Nanobody variants against the ribonuclease P protein component from Actinomycetota

Target sequence: MLGSESRLRRAGEFRDTMRQGVRAGRSCLVMHARKTELPPSRAGFIVSKAVGKAVVRNRVKRQLRHLAAAALPATPFPVDLVVRALPEASSGDLRTEFETALTACLNRLAA

Starting nanobody, numbered sequentially along the chain: QVQLVESGGGLVQPGGSLRLSCAASGFTLDDYFISWVRQAPGEGFEWVSSIFPKAKTEDGDSAKGRFTTSRDDAKNTLYLQMSNLQPEDTGVYYCATVPASPNAKGGFSWGQGTQVTVSS

Backbone model:
């Protein structure tokens, strides 16, 4: 699971990532990614009430945390990610969309 | 199907050296970032280093000055040369792929890991 040192928690960190980072939109999520100076890579998640009731939101957040836990230690440089779930996240293919969005972000950040 | 097999781990004394190998199959190295990641007993995963599709490398803090990442495209293999090993380097070392282009056939993949133990 995603440990505490790999989580974004502060509003400023979310804002910096979304304003300064690259963006990749998919059907069930939007990912922002920003290159950082020091490991570890970190992730924050935005899962609003538009996604569904609390049980659904908790499931989506848990799925995204699981995907991030597998990806963040392997990113080729330190990054901060912000992943915003869209309403389609309750029924969408989160794995494929997370992985392809991250690929797009990392490709642009590595350029 | 992307497969990664780590090898070369073992028991070494402090100050010793090891070369780890990550044999890749089912893809070419140019479509992926490939990372070395380690996990010490009871700890989380720690990024060690990565190699880019064009052979550029990035190192984590723990690897700088002691570890060198390289690749052999003919063998489709990544190497981690570790020197001056210390007990805190003990752990399971994994290689992992991160797709670097839409042409990558697989997703994120992790090998099974190879144990490195540094002890007197």
């Amino acid at each position: 699971m995603l440990g505490s040192e790999s989580r974004l928690r502060r509003a400023g960190e979310f804002r910096d990532t979304m304003r300064q980072g690259v963006r990749a939109g998919r059907s069930c999520l939007v990912m922002h990614a920003r290159k950082t100076e020091l490991p570890p890579s970190r992730a924050g998640f935005i899962v609003s009430k538009a996604v569904g009731k609390a049980v659904v939101r908790n499931r989506v957040k848990r799925q995204l945390r699981h995907l991030a836990a597998a990806a963040l230690p392997a990113t080729p440089f330190p990054v901060d990610l912000v992943v915003r779930a869209l309403p389609e996240a309750s029924s969408g293919d989160l794995r494929t969309e997370f992985e392809t969005a991250l690929t797009a972000c990392l490709n642009r950040l590595a350029a | 199907q992307v497969q990664l097999v780590e090898s070369g781990g073992g028991l070494v004394q402090p100050g010793g050296s090891l070369r780890l190998s990550c044999a890749a199959s089912g893809f070419t190295l140019d479509d992926y970032f490939i990372s070395w990641v380690r996990q010490a007993p009871g700890e989380g995963f720690e990024w060690v280093s990565s190699i880019f599709p064009k052979a550029k490398t990035e190192d984590g803090d723990s690897a700088k000055g002691r570890f060198t990442t390289s690749r052999d495209d003919a063998k489709n293999t990544l190497y981690l040369q570790m020197s001056n090993l210390q007990p805190e380097d003990t752990g399971v070392y994994y290689c992992a792929t991160v797709p670097a282009s839409p042409n990558a056939k697989g997703g994120f993949s992790w090998g099974q890991g190879t144990q490195v133990t540094v002890s007197s």

All structures and binding outcomes here are computed predictions, with no experimental measurement behind them.

Variant 1. Given Ser50Asp/Phe108Ile, the binder was predicted to bind far worse. Ser50 in CDR2 had rested against target Pro76, and Phe108 in CDR3 against target Ala71, Glu99 and Leu102. The variant had no reliable bound arrangement. Burying a carboxylate beside proline could be costly, but the two substitutions could not be judged separately.

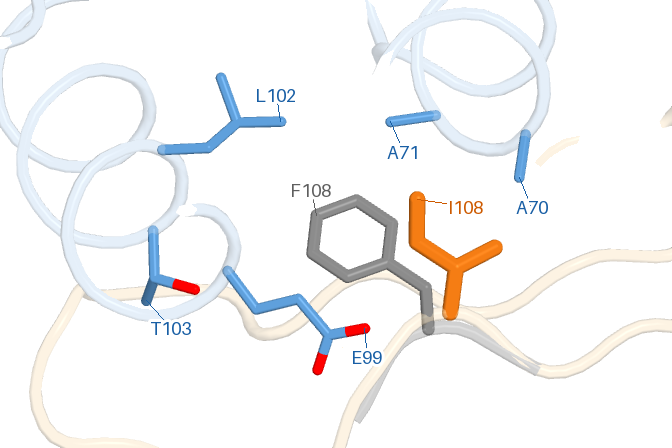
Phe108Ile, overlaid on the earlier pose near target Ala71, Glu99 and Leu102, with the old side chain gray, the new one orange and target residues blue. Throughout, dashed lines are the polar contacts of just the one model drawn; the description keeps to bonds found in a majority of the models.

Variant 2. Within the binder, Phe108Lys sharply decreased predicted affinity and left the binding mode uncertain. Lysine might have paired with target Glu99, but any such benefit apparently did not make up for replacing the ring beside target Ala71 and Leu102 with a long, charged chain.

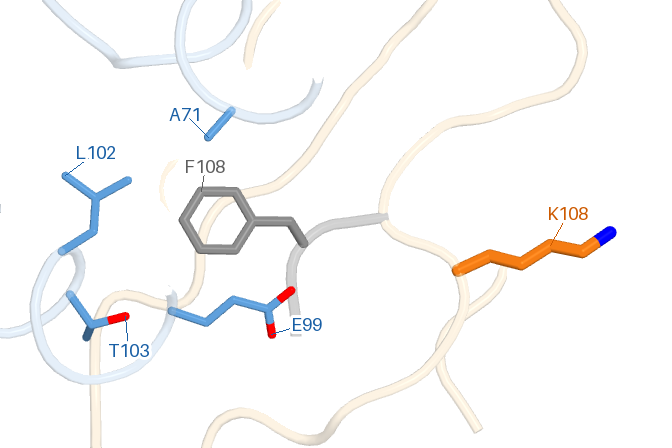
Phe108Lys, overlaid on the earlier pose near target Ala71, Glu99 and Leu102.

Variant 3. With Phe33Leu/Ser35Tyr in CDR1, the modelled binder held the target much more loosely, and no dependable complex emerged. Phe33 had covered target Pro76, Leu106 and Ala110, while Ser35 had hydrogen-bonded to the backbone of target Ala74. Leucine offers less surface and tyrosine needs far more room, so either could have contributed.

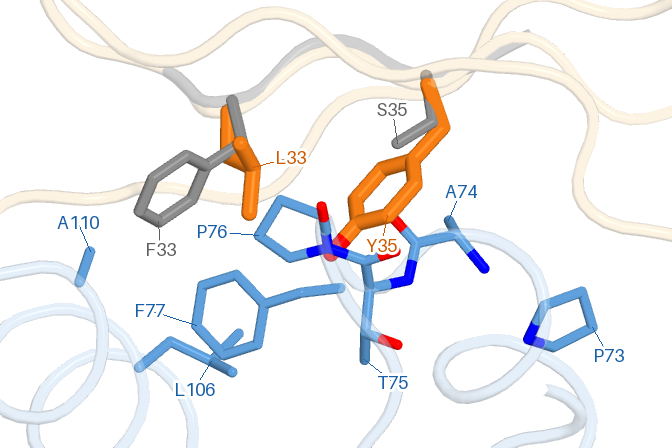
Phe33Leu/Ser35Tyr, overlaid on the earlier pose near target Ala74, Pro76, Leu106 and Ala110.

Variant 4. Carrying Ser35Asn/Ala96Leu, the binder was severely impaired in predicted binding and could not be placed with confidence. Ser35 had sat against target Ala74, which Ala96 in CDR3 only grazed. Enlarging both may have crowded that spot.

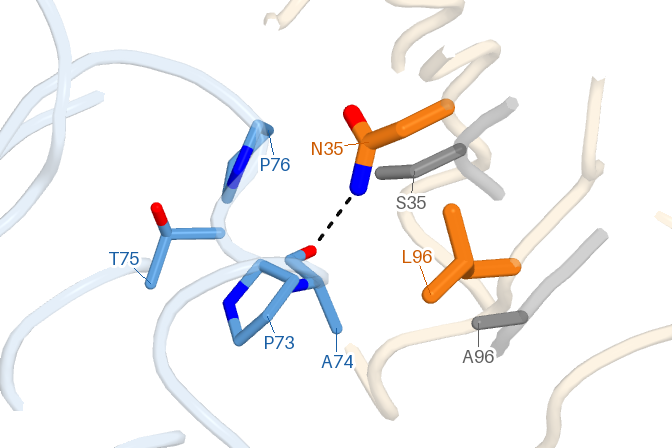
Ser35Asn/Ala96Leu near target Pro73, Ala74, Thr75 and Pro76.

Variant 5. The computed effect of Phe33Leu/Phe108Asn was a large reduction in binding, with no trustworthy pose. The pair removed the binder's rings from both target Leu106 and target Leu102. Lost nonpolar packing was a plausible cause, though neither position could be singled out.

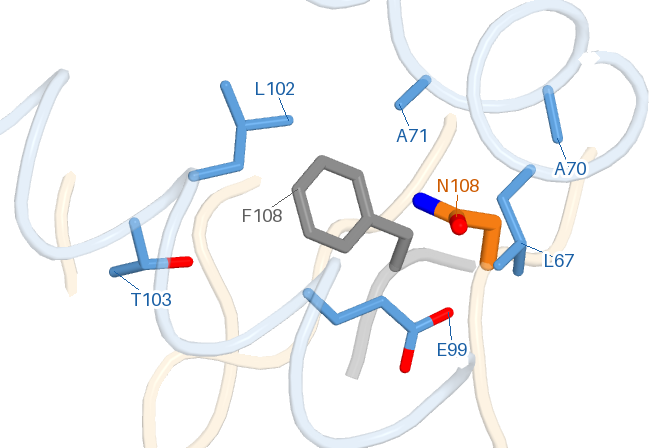
Phe108Asn near target Ala71, Glu99 and Leu102.

Variant 6. Given Ser35Asp alone, the binder was expected to bind far worse, and its placement was again unresolved. Serine's hydroxyl can donate a hydrogen bond to a backbone carbonyl, whereas charged aspartate cannot. That difference, with the added bulk and charge against target Ala74, probably explained the loss.

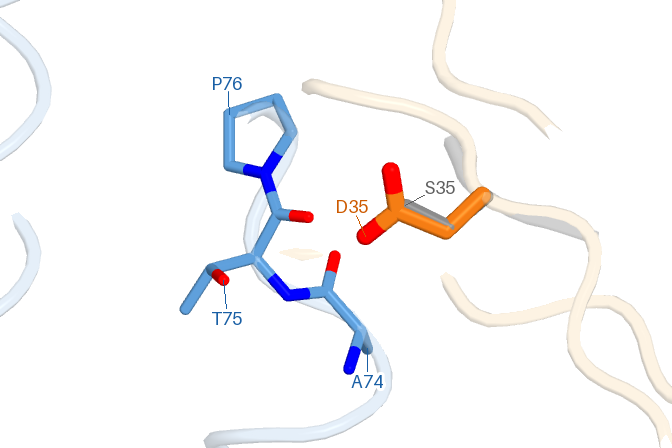
Ser35Asp, overlaid on the earlier pose near target Ala74, Thr75 and Pro76.

Variant 7. In CDR1, Asp30Ser/Tyr32His increased predicted affinity, and this variant became the running best. Neither position touched the target consistently, before or after. Elsewhere, binder Pro99 exchanged its packing on target Thr103 for a backbone hydrogen bond, and binder Val37 lost contact with target Ala74. The effect seemed indirect, and the contacts did not establish its cause.

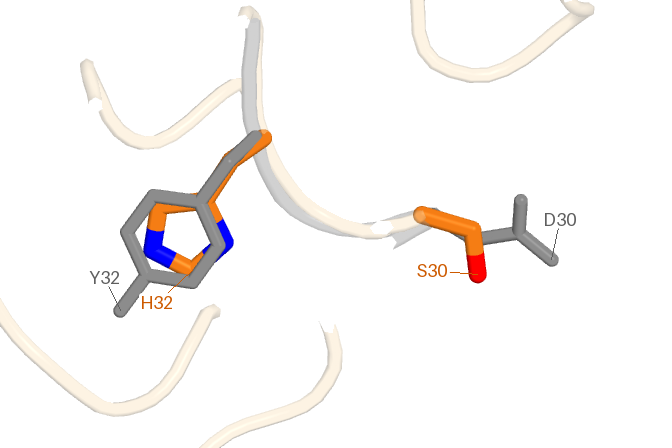
Asp30Ser/Tyr32His, with no target residue close enough to be drawn.

Variant 8. Once Val98Ile was introduced in CDR3, the modelled binder bound more tightly, and the substitution was carried forward. Valine had packed on target Ala74; isoleucine kept that contact and also reached target Thr75 and Leu106. The extra carbon probably filled spare nonpolar space while preserving valine's branched shape.

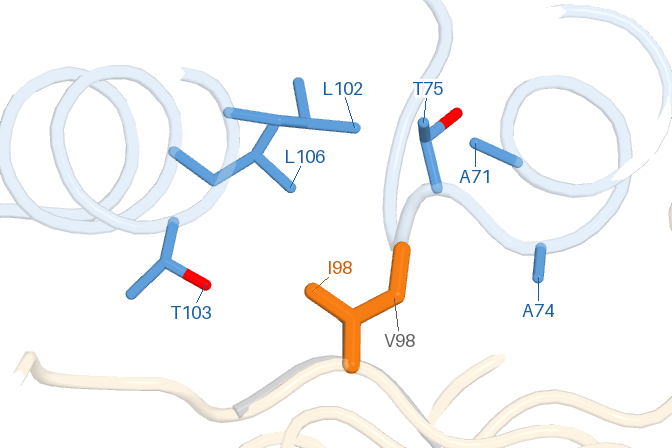
Val98Ile near target Ala74, Thr75 and Leu106.

Variant 9. Carrying Ile34Ala/Pro53Gly/Phe108Ile, the binder was improved in predicted binding and became the running best. Positions 34 in CDR1 and 53 in CDR2 made no lasting target contact in either form. Ile108 kept target Ala71 and Glu99 but gave up target Leu102, which binder Ile98 now reached. Binder Glu58 also came against target Phe77. No single substitution could be credited, but isoleucine was evidently acceptable at 108 here, which cast suspicion on Ser50Asp in variant 1.

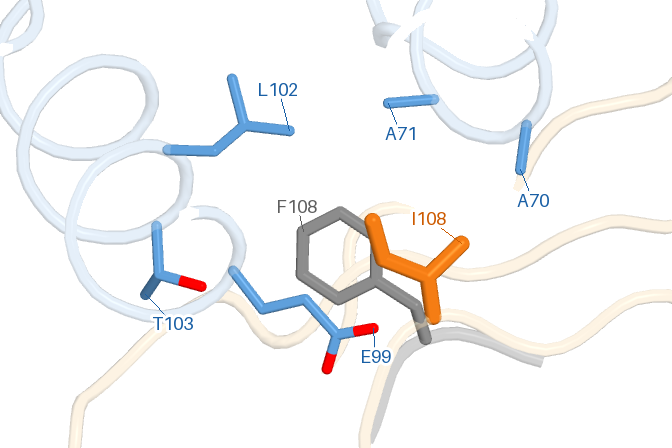
Phe108Ile near target Ala71, Glu99 and Leu102.

Variant 10. Relative to the running best, Ser50Phe/Pro99Ser/Ser101Thr greatly reduced computed binding. In CDR3, Ser99 kept the backbone hydrogen bond to target Thr103, and Thr101 only brushed the target. Phe50 still met target Pro76, but binder Trp47 lost target Pro39, Pro76 and its hydrogen bond to the Thr75 backbone. The bulky ring may have displaced this framework tryptophan, a loss that new Ile108 contacts with target Ala70 and Phe98 did not offset.

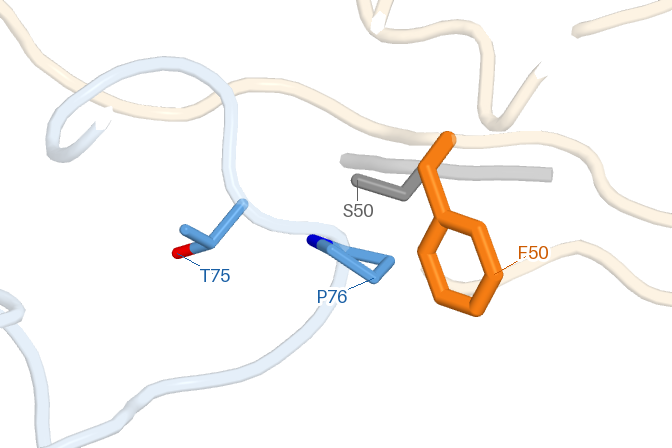
Ser50Phe near target Thr75 and Pro76.

Variant 11. Given Phe33Arg, the binder was predicted to bind far worse. In the running best, Phe33 lay against target Pro76, Leu106, Asn107 and Ala110. Arginine kept Pro76 and Leu106 and hydrogen-bonded to Asn107, but left Ala110. Binder Phe52 also lost target Ala110, Trp47 lost target Pro39, and Glu58 lost target Phe77. A polar bond appeared a poor exchange for a ring fitted to this largely nonpolar patch.

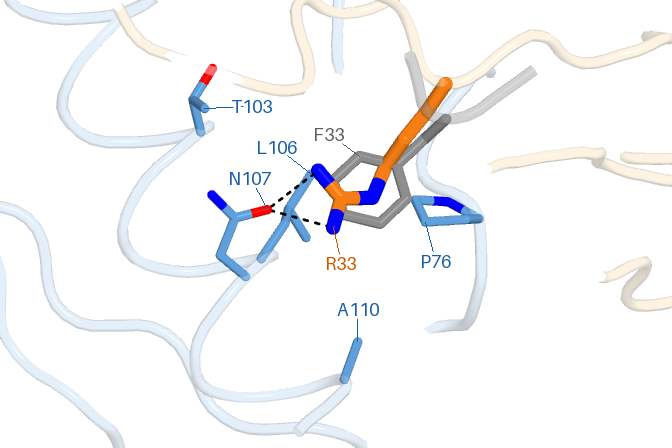
Phe33Arg near target Pro76, Leu106, Asn107 and Ala110.

Variant 12. Within the binder, Glu58Thr/Ser101Leu did not appreciably alter predicted affinity, and the running best stood. In CDR2, position 58 traded packing on target Phe77 for a hydrogen bond to the backbone of target Pro76. Leu101 only skimmed target Thr103 and Asn107. Both positions seemed tolerant, although opposing effects could have cancelled.

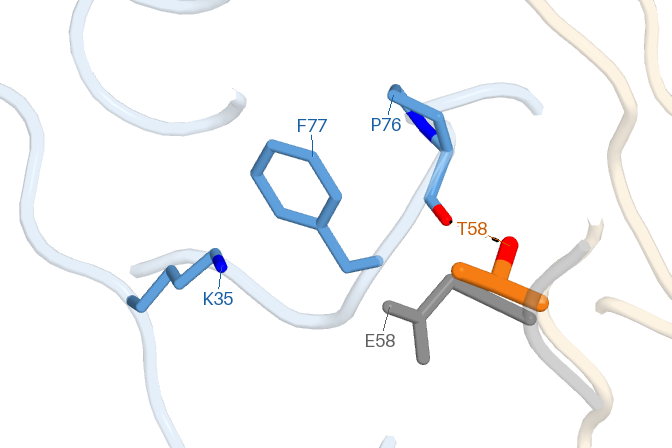
Glu58Thr near target Lys35, Pro76 and Phe77.

Variant 13. With Ile108Thr, the modelled binder bound about as before, so isoleucine was retained. Packing on target Ala71 and Glu99 gave way to hydrogen bonds with Glu99 from both backbone and side chain. These presumably compensated, suggesting that a compact polar residue could serve here as well as a hydrophobic one.

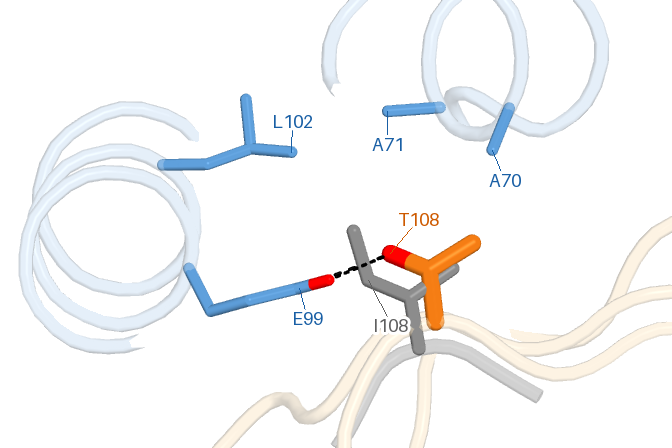
Ile108Thr near target Ala71 and Glu99.

Variant 14. Carrying Phe33Leu alone, the binder was impaired in predicted binding, though less severely than with arginine. Leucine still met target Pro76 and Leu106 but fell short of Asn107 and Ala110, and binder Trp47 lost its hydrogen bond to target Thr75. Hydrophobicity was apparently not enough without the ring's breadth.

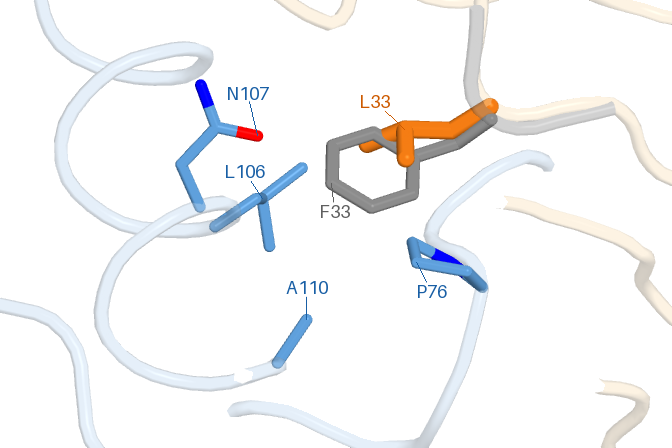
Phe33Leu near target Pro76, Leu106, Asn107 and Ala110.

Variant 15. The computed effect of Ser50Arg/Glu58Gln was a steep fall in binding. Arg50 spread across target Thr75, Pro76 and Phe77 and hydrogen-bonded to the Thr75 backbone, while Gln58 let go of Phe77. Binder Trp47 lost the same contacts as in variant 10, including its own bond to Thr75. The recurrence suggested that a large residue at 50 competes with Trp47, although neither variant isolated it.

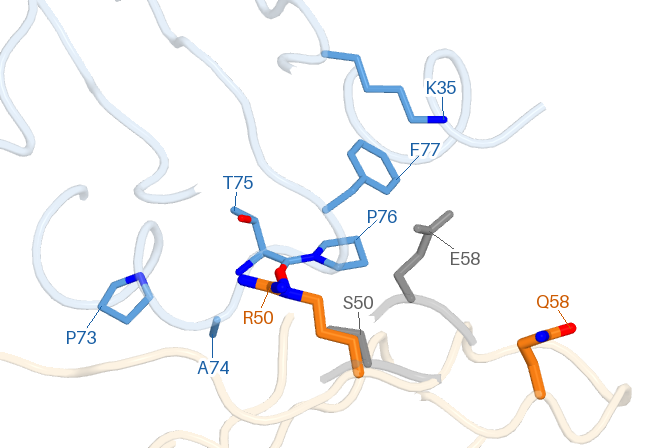
Ser50Arg/Glu58Gln near target Thr75, Pro76 and Phe77.

Variant 16. Given Phe33Tyr/Ser50Leu/Glu58Met, the binder was expected to bind far worse. Like arginine, Tyr33 kept target Pro76 and Leu106, hydrogen-bonded to Asn107 and lost Ala110. Leu50 stayed on target Pro76, but Met58 made no stable contact. Binder Phe52 came away from target Pro76 and Ala110, and Ser35 stopped packing on target Ala74. Added bulk at 33 and 50 may together have unseated their neighbours.

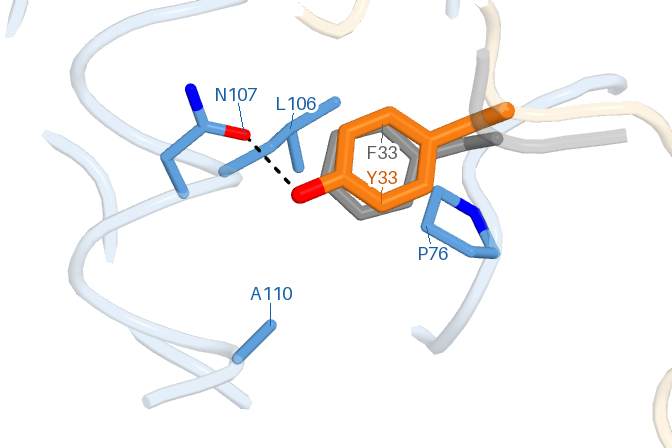
Phe33Tyr near target Pro76, Leu106, Asn107 and Ala110.

Variant 17. Within the binder, Phe33Glu/Glu58Arg greatly decreased predicted affinity. Glu33 retained only target Pro76. Arg58 lay on target Phe77 and Pro78, both of which binder Trp47 lost. Uncovering target Leu106 and Ala110 was probably costly, and arginine may also have intruded on the tryptophan's site.

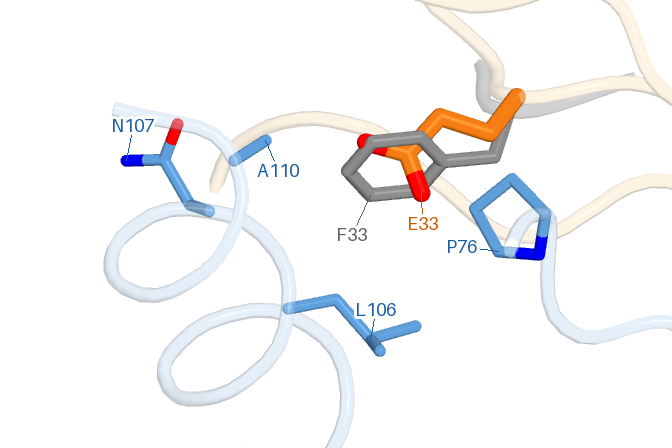
Phe33Glu near target Pro76, Leu106, Asn107 and Ala110.

Variant 18. With Pro102Leu in CDR3, the modelled binder bound much as before, and the running best was unchanged. Proline had scarcely reached target Thr103, whereas leucine packed on target Thr100 and Thr103. Binder Trp110 meanwhile stopped packing on target Ala70. The added contact may have been too peripheral to matter, or offset by that loss.

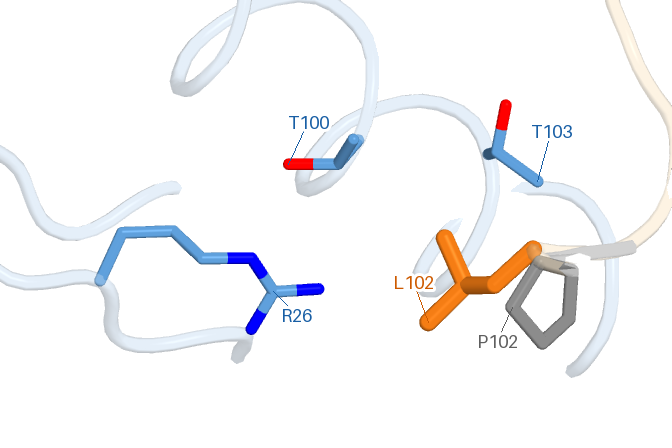
Pro102Leu near target Arg26, Thr100 and Thr103.

Variant 19. Carrying Phe33Lys/Pro99Ser, the binder was severely impaired in predicted binding and had no credible bound pose. Serine at 99 had preserved the backbone bond to target Thr103 in variant 10. The likelier cause was therefore lysine, which replaced the ring over target Pro76, Leu106 and Ala110 with a flexible, charged chain, though it was not tested alone.

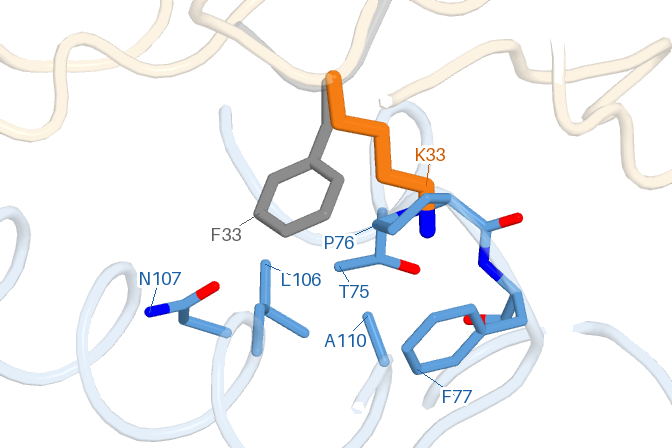
Phe33Lys, overlaid on the earlier pose near target Pro76, Leu106, Asn107 and Ala110.

The best design overall was variant 9, which carried Asp30Ser/Tyr32His/Ile34Ala/Pro53Gly/Val98Ile/Phe108Ile. It was predicted to bind far better than the starting nanobody, with a confidently modelled interface.

Final sequence: QVQLVESGGGLVQPGGSLRLSCAASGFTLSDHFASWVRQAPGEGFEWVSSIFGKAKTEDGDSAKGRFTTSRDDAKNTLYLQMSNLQPEDTGVYYCATIPASPNAKGGISWGQGTQVTVSS

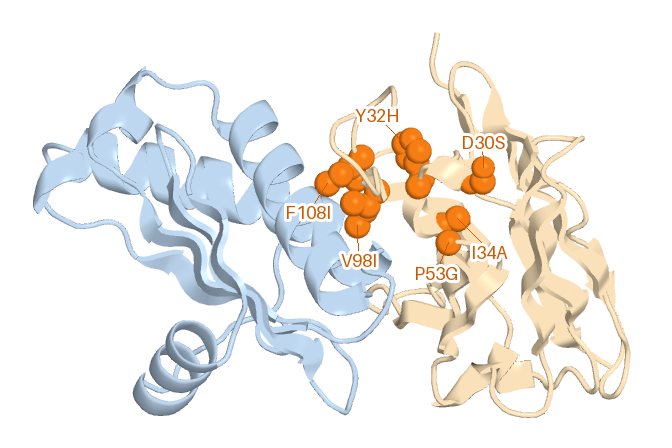
The whole final complex, with the target pale blue, the binder pale orange and the side chains that differ from the start as orange spheres.

The predictions favor close, mostly nonpolar packing over the target's Pro73 to Pro78 stretch and the helix face bearing Leu102, Leu106 and Ala110, supported by backbone hydrogen bonds. On the binder, they favor phenylalanine at 33, spanning target Pro76 to Ala110, and isoleucine at 98, reaching from target Ala74 to Leu106. Positions 35 and 50 appeared to need a small residue such as serine, to bond with the target Ala74 backbone and to leave room for binder Trp47, respectively. Most of the evidence for those two came from combined substitutions.

Several binder residues were never varied but carried much of the modelled interface. Trp47 lay on target Pro39 and Pro76 to Pro78 and bonded to the Thr75 backbone, and Phe52 covered target Pro76, Phe77 and Ala110. Val37, Phe45 and Trp110 met target Pro73, with Trp110 also bonding to the Ala70 backbone. There was more freedom at binder 108, where isoleucine and threonine served about equally beside target Glu99, and some at 58, 101 and 102.

The predictions argue against charge or a smaller side chain at binder 33, bulk or charge at 35 and 50, and lysine at 108. They also argue against new contacts made at the expense of Trp47 or Phe52.